Side-chain changes in a nanobody against thioredoxin

The starting design is a 125-residue nanobody modelled against thioredoxin, which it meets with its CDR3 loop and the neighbouring framework face.

Target: MEIKILGVGCPKCERVEENVKKVIDDIGIHAEVEKVTDIVDMMKYGVMMTPALVVNNETKCQGRVPSIEEIKGWFQI

Starting design: EVQLVESGGGLVQAGGSLRLFCAASGFTLRGSLVAWLRQAPGKRREWVAYIDTDDRPHYADSVRDRFTISRDNAKNTVSLQMNSLKPEDTAIYFCAALTPAGDDEENRGAVQFHWGQGTQVTVSS

Backbone model:
């Protein structure tokens, strides 16, 4: 599972990372988590707003901090 | 309403030149990072050039010395002059502008991207 967190240096960005790590720990999955912090690298994903959460190349959320329950839903295929 | 519109695309012969324009309405491009990206059929979107908040141009290695990005604050536009065009430059070209997502503490450091619809550039051999 590939997980990309787009954004840096913002309170929302940090909360997204915290929630993602918590869900990974809670459900015990192996996931490759990458933080994408370069603005032009973020643009490759066609993102509209940071923070953004991309799971297996699909943007799940942007511009907000998703709940633990939402993230669990996106990680359970 | 906030809008970016690309123009200036078309068909050109290899070795030719083309000038793209990105025009903003509903917000100012002045002082914003503005980028040109491109996407060829079946390929991922890649950045081509951007002009940063200090008006410094930056270019991908594949277009360095051939493309020139410029800002015109009076017209609220950014342009991309493309010289010595090659068939591999064929793509849909998008402009994107970066603005702060908000000015409150919760949105500190968060950004919003404004995207255009894209303009087709086709370079024939």
């Amino acid at each position: 599972m590939e997980i990309k967190i787009l954004g840096v240096g913002c309170p929302k960005c940090e909360r997204v990372e915290e929630n993602v790590k918590k869900v990974i720990d809670d459900i015990g999955i192996h996931a490759e988590v990458e933080k994408v912090t370069d603005i032009v690298d973020m643009m490759k994903y066609g993102v509209m707003m940071t923070p953004a959460l991309v799971v297996n190349n699909e943007t799940k959320c942007q511009g907000r901090v998703p709940s633990i329950e939402e993230i669990k839903g996106w990680f359970q295929i | 309403e906030v809008q970016l519109v690309e123009s200036g695309g078309g068909l050109v012969q290899a070795g030719g030149s083309l000038r793209l324009f990105c025009a903003a309405s509903g917000f100012t491009l002045r002082g914003s990072l503005v980028a040109w990206l491109r996407q060829a059929p079946g390929k991922r979107r890649e950045w081509v050039a951007y002009i940063d908040t200090d008006d410094r141009p930056h270019y991908a290695d594949s277009v360095r010395d051939r493309f020139t990005i410029s800002r015109d604050n009076a017209k609220n536009t950014v342009s991309l002059q493309m010289n010595s065009l090659k068939p591999e430059d064929t793509a849909i070209y998008f402009c994107a502008a970066l603005t702060p997502a908000g000015d409150d503490e919760e949105n500190r450091g968060a950004v919003q991207f404004h995207w255009g619809q894209g303009t087709q550039v086709t370079v024939s051999s």

All structures and binding outcomes here are computational estimates, and none has been measured. Numbering runs sequentially along each chain and follows no antibody scheme. Residues belong to the binder unless marked as the target's.

In CDR3, F113 sits among target I39, M42, M43, V47 and M48, while the backbones of V111 and F113 hydrogen-bond to target T50 and M48. A35, L37, A96 and W115 surround target M43, and W47 and Y50 cover target V40. Residues 106 to 108 reach the helix carrying target P11 and K12. Each variant is built on and compared with the working design, the best so far.

Problem. A96 touches target M43, and A101 grazes target M49. Is the binder predicted to attach better after A96K+A101T?

Solution. No, less well, and no reliable complex emerges. Burying a charged lysine beside methionine is a plausible cause, though the two changes are not separated.

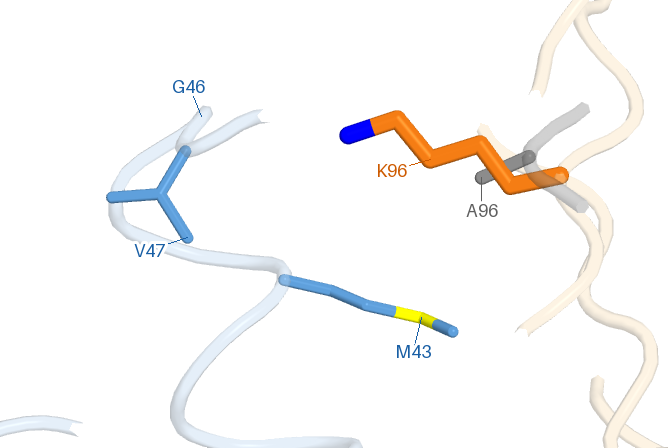
A96K beside target M43, G46 and V47, with the old side chain gray, the new one orange and target residues blue. Throughout, dashed lines are the polar contacts of just the one model drawn; the description keeps to bonds found in a majority of the models.

Problem. V111 rests against target T50, and Q112 against target M49. Could V111F+Q112E weaken the interaction?

Solution. Unlikely; it is predicted to stay similar, and the working design stands. F111 keeps the backbone bonds, E112 only brushes target M48 and M49, and E106 loses a salt bridge to target R15. The preserved backbone pairing may matter more than these losses.

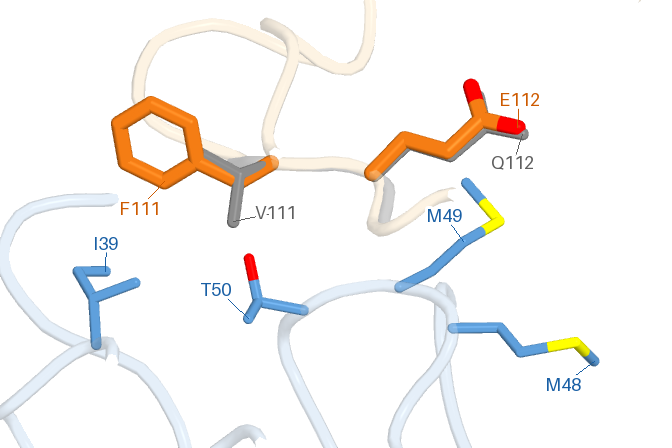
V111F+Q112E with target I39, M48, M49 and T50.

Problem. E105, in CDR3, just reaches target P11. Is binding gained or reduced with E105Y?

Solution. Neither; computed binding is about the same, so E105 stays. The tyrosine lies against target P11, but this added contact seems to be worth little.

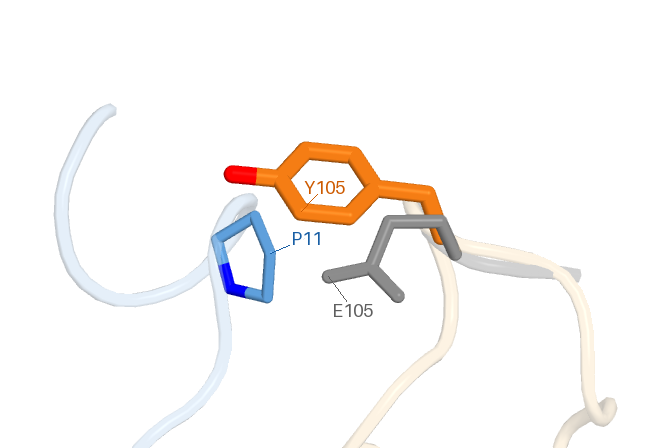
E105Y next to target P11.

Problem. F113 contacts the hydrophobic cluster around target M42 and M43. Is F113V affinity-enhancing, affinity-reducing or affinity-neutral?

Solution. Affinity-neutral in the prediction, and it is not kept. Valine retains target V47 and M48 and the backbone bond to the latter, which suggests the full ring is dispensable.

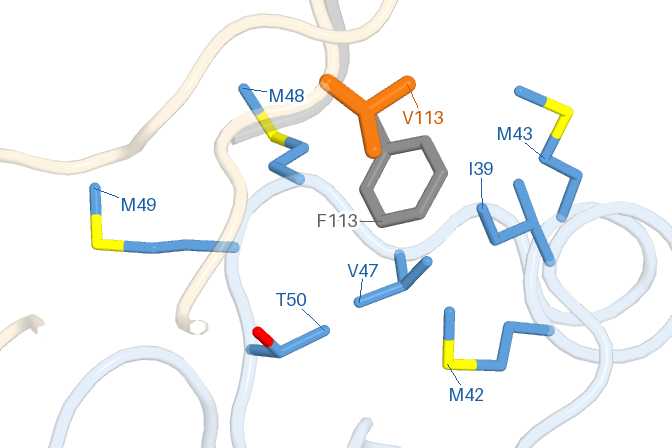
F113V among target I39, M42, M43, V47 and M48.

Problem. Y50, in CDR2, covers target V40, and V111 pairs with target T50. Does Y50R+V111D make the binder bind better?

Solution. No, predicted binding is worse, with no dependable placement on the target. Both changes bring charge to a largely nonpolar surface, and either could be responsible.

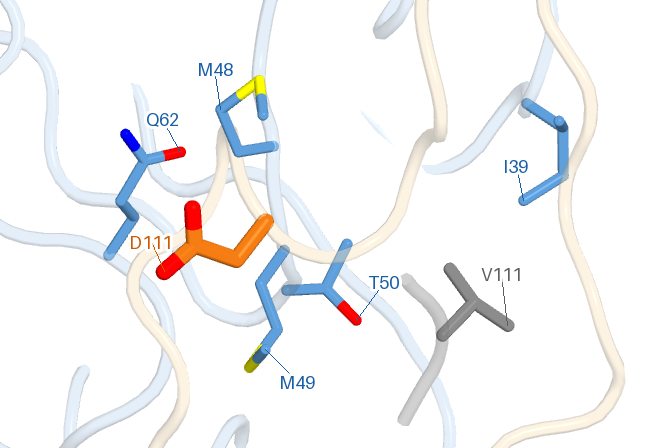
V111D laid onto the earlier design's pose, with target I39, M48, M49, T50 and Q62.

Problem. L98, in CDR3, touches target I39, part of the cluster around F113. Is L98T+F113L bad news for binding?

Solution. The prediction is neither good nor bad, and neither change is retained. T98 still meets target I39, while L113 contacts target I39, M43 and M48 and keeps its backbone bond. Both positions appear to accept smaller side chains.

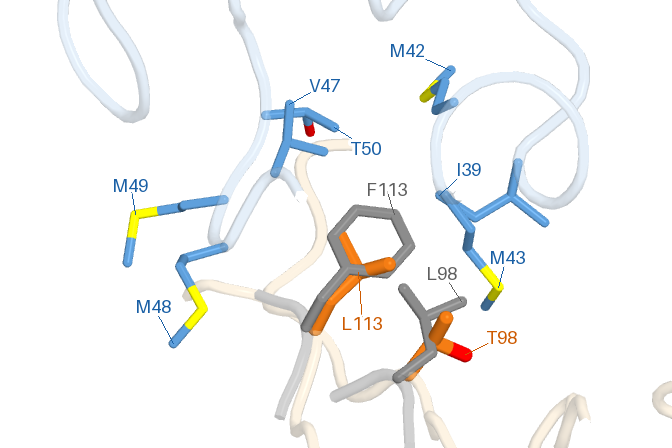
L98T+F113L with target I39, M42, M43, V47 and M48.

Problem. R108 leans on target P11, and V111 hydrogen-bonds to target T50. Does the binder attach better after R108K+V111P?

Solution. No, it is expected to attach less well, and its position becomes uncertain. Proline lacks an amide hydrogen and constrains the backbone, so it may disrupt the pairing with target T50. A cost from R108K remains possible.

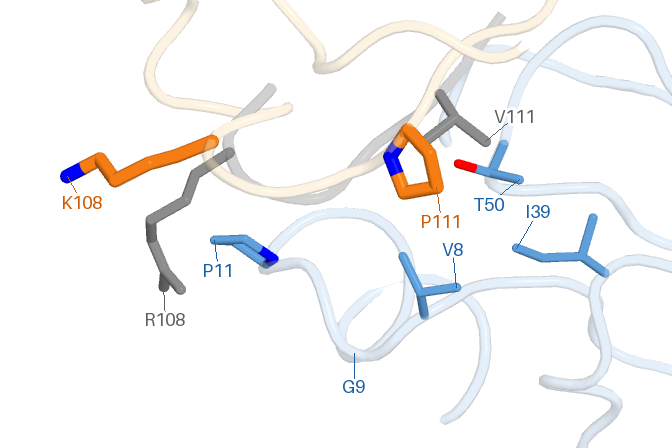
R108K+V111P with target V8, G9, P11, I39 and T50.

Problem. G109, in CDR3, skims target V8, G9 and C10, close to where V111 meets target T50. Could G109L+V111P weaken the interaction?

Solution. Yes, it is predicted to, and there is no trustworthy complex to inspect. Proline is again a suspect, although leucine could also crowd a spot suited to glycine.

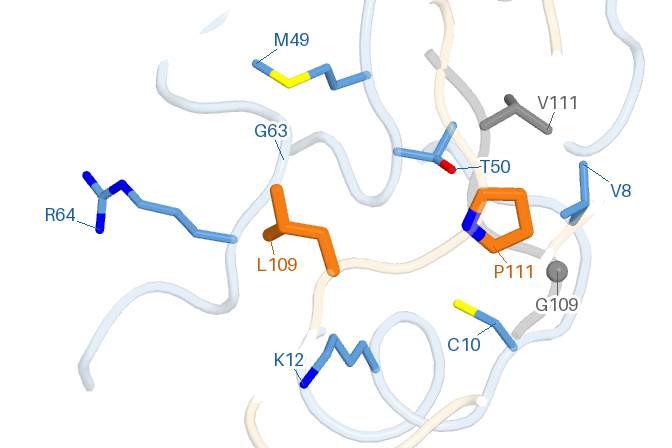
G109L+V111P with target V8, C10, K12, M49 and T50.

Problem. V111 lies against target T50, and Q112 against target M49. Is binding gained or reduced with V111L+Q112W?

Solution. Gained, by prediction, and this becomes the working design. L111 keeps the backbone bonds and now reaches target I39. W112 stays on target M49, while A110 loses its contact with target C10. Leucine's longer nonpolar reach may explain the gain, but this variant cannot apportion credit.

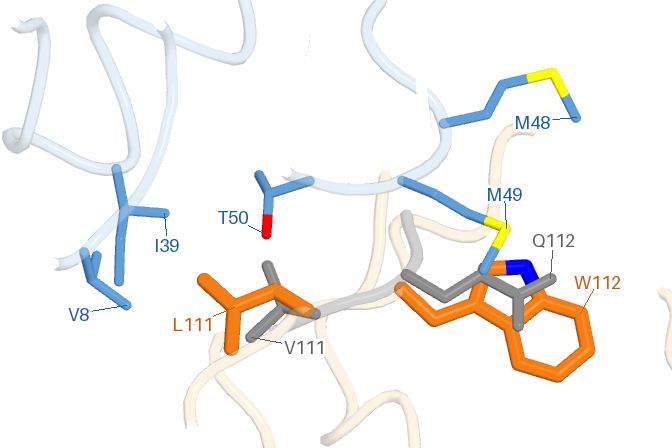
V111L+Q112W with target V8, I39, M48, M49 and T50.

Problem. R108 touches target P11, and F113 now touches target T50 as well as its hydrophobic cluster. Does R108K+F113W enhance affinity, reduce it or leave it alone?

Solution. It greatly reduces predicted affinity, leaving no credible bound arrangement. Since smaller residues can be tolerated at 113, tryptophan may be too bulky. However, R108K also appears in an earlier losing variant and cannot be cleared.

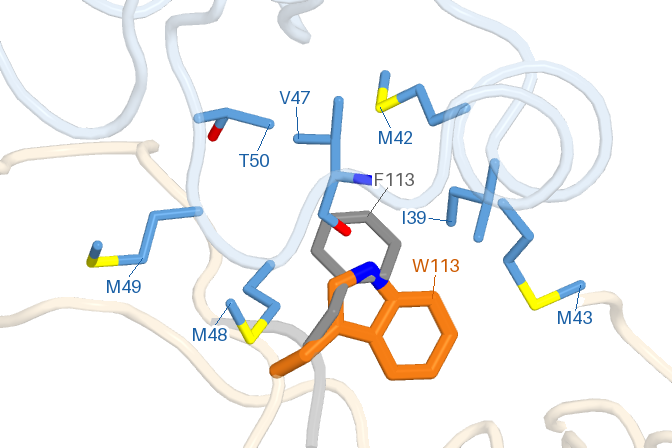
F113W among target I39, M42, M43, V47 and M48.

Problem. G109 lightly contacts target V8, C10 and T50, and F113 occupies the cluster around target M43. Does G109Q+F113L improve binding?

Solution. No, computed binding is far worse, and the binder cannot be placed reliably. F113L was tolerated alongside L98T in an earlier background, so suspicion falls on G109Q. The loop may need glycine's small size or flexibility.

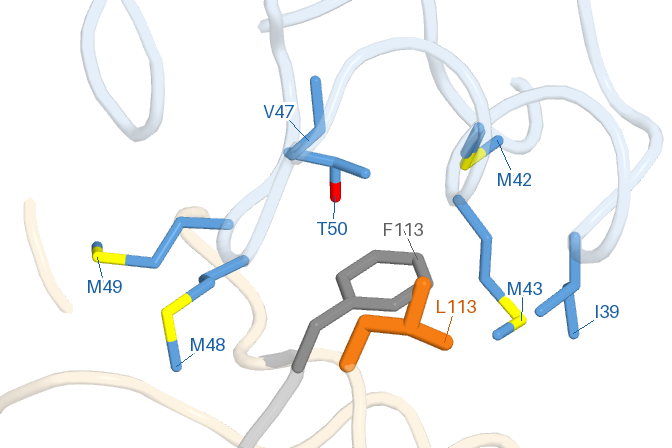
F113L among target I39, M42, M43, V47 and M48.

Problem. L98 presses against target I39. Is L98V bad news for binding?

Solution. No, it is predicted to be good news, and V98 joins the working design. Valine only grazes target I39 and M43, so the contacts do not explain the gain. Perhaps a shorter side chain lets its neighbours settle better.

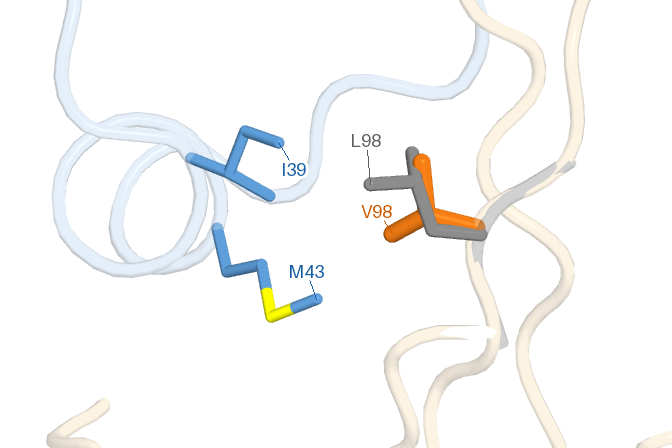
L98V beside target I39 and M43.

Problem. F113 still spans target I39, M42, M43, V47, M48 and T50. Does the binder attach better after F113I?

Solution. No, modelled attachment is about as before, so F113 remains. Isoleucine keeps target M43, M48 and the backbone bond. Elsewhere, L111 gains target V8, and L33 loses a contact with target I39. The interface seems able to adjust around a smaller hydrophobic residue.

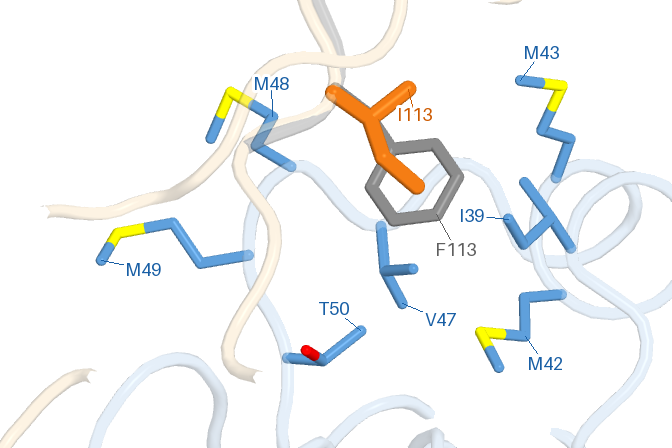
F113I among target I39, M42, M43, V47 and M48.

Problem. A96 touches target M43, and W112 lies on target M49. Could A96V+W112Q weaken the interaction?

Solution. Unlikely; it is predicted to strengthen it, and both changes enter the working design. Each position keeps its partner. Valine may fill the space beside target M43 better without lysine's charge, though its effect is not isolated. The return to glutamine suggests that tryptophan is unnecessary at 112.

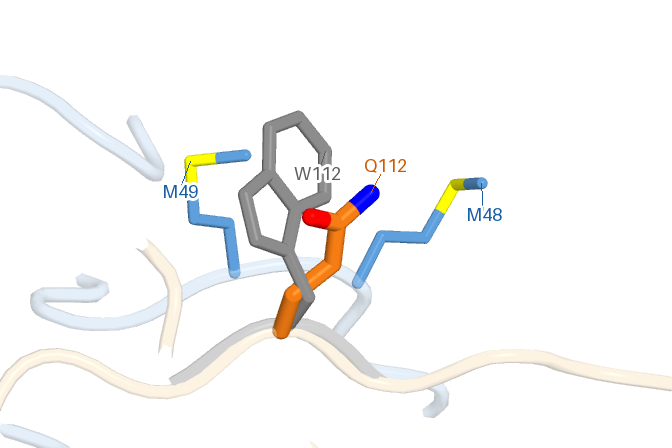
W112Q beside target M48 and M49.

Problem. N107 hydrogen-bonds to target K12. Is binding gained or reduced with N107H?

Solution. Neither; predicted binding holds roughly steady, and N107 stays. Histidine makes only glancing contact with target K12, so the hydrogen bond probably contributes little.

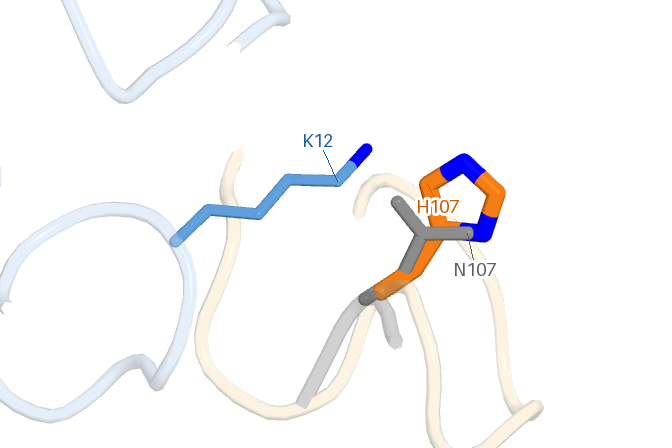
N107H next to target K12.

Problem. Y50 covers target V40, while L111 touches target I39 and pairs with target T50. Is Y50V+L111Y affinity-enhancing, affinity-reducing or affinity-neutral?

Solution. Affinity-reducing, as computed. All those contacts survive, so they offer no clear explanation. Valine may cover target V40 less fully, or tyrosine may fit less well than leucine, although phenylalanine was tolerated at 111 earlier.

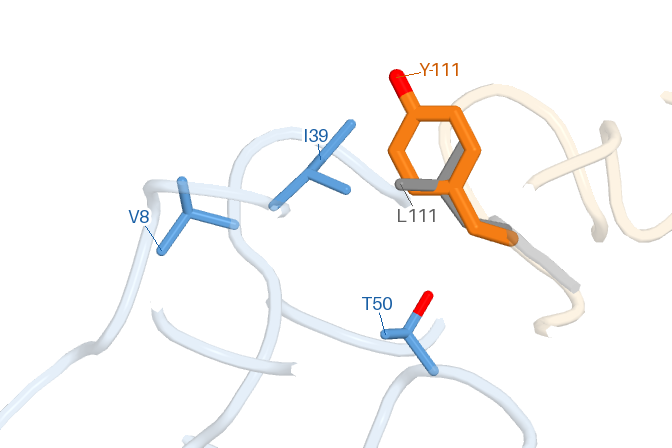
L111Y with target V8, I39 and T50.

Problem. E106 now lies along target K12 and forms a salt bridge with it. Does E106M make the binder bind better?

Solution. No, predicted binding stays about the same, and E106 is kept. Methionine preserves the contact without the salt bridge, suggesting that the charge is not essential.

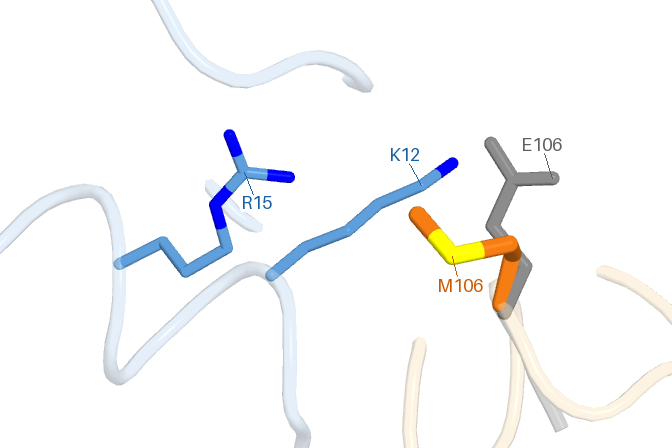
E106M with target K12 and R15.

The best design overall carries A96V+L98V+V111L, with position 112 back at glutamine. It is predicted to bind far better than the start, and its interface is modelled with confidence.

Final design: EVQLVESGGGLVQAGGSLRLFCAASGFTLRGSLVAWLRQAPGKRREWVAYIDTDDRPHYADSVRDRFTISRDNAKNTVSLQMNSLKPEDTAIYFCVAVTPAGDDEENRGALQFHWGQGTQVTVSS

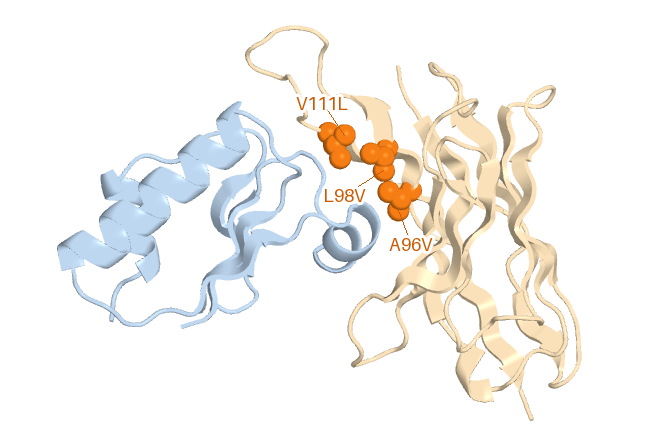
The final complex, with the target pale blue, the binder pale orange and side chains that differ from the start as orange spheres.

Against this target, the predictions favor a closely fitted nonpolar surface over target I39, V40, M43 and M48, anchored by backbone hydrogen bonds from binder positions 111 and 113. The preferred combination is valine at 96 and 98 with leucine at 111. Position 113 suits phenylalanine and can accept smaller hydrophobic residues. A35, L37, W47, Y50 and W115 complete the patch, and glycine is the safest choice at 109. Positions 105 to 107 and 112 appear more forgiving.

The predictions disfavor variants with charge at 50, 96 or 111, proline at 111, a larger residue at 109, tryptophan at 113, or Y50V together with L111Y. Each of these warnings rests on paired changes, so the blame on any single residue is an inference.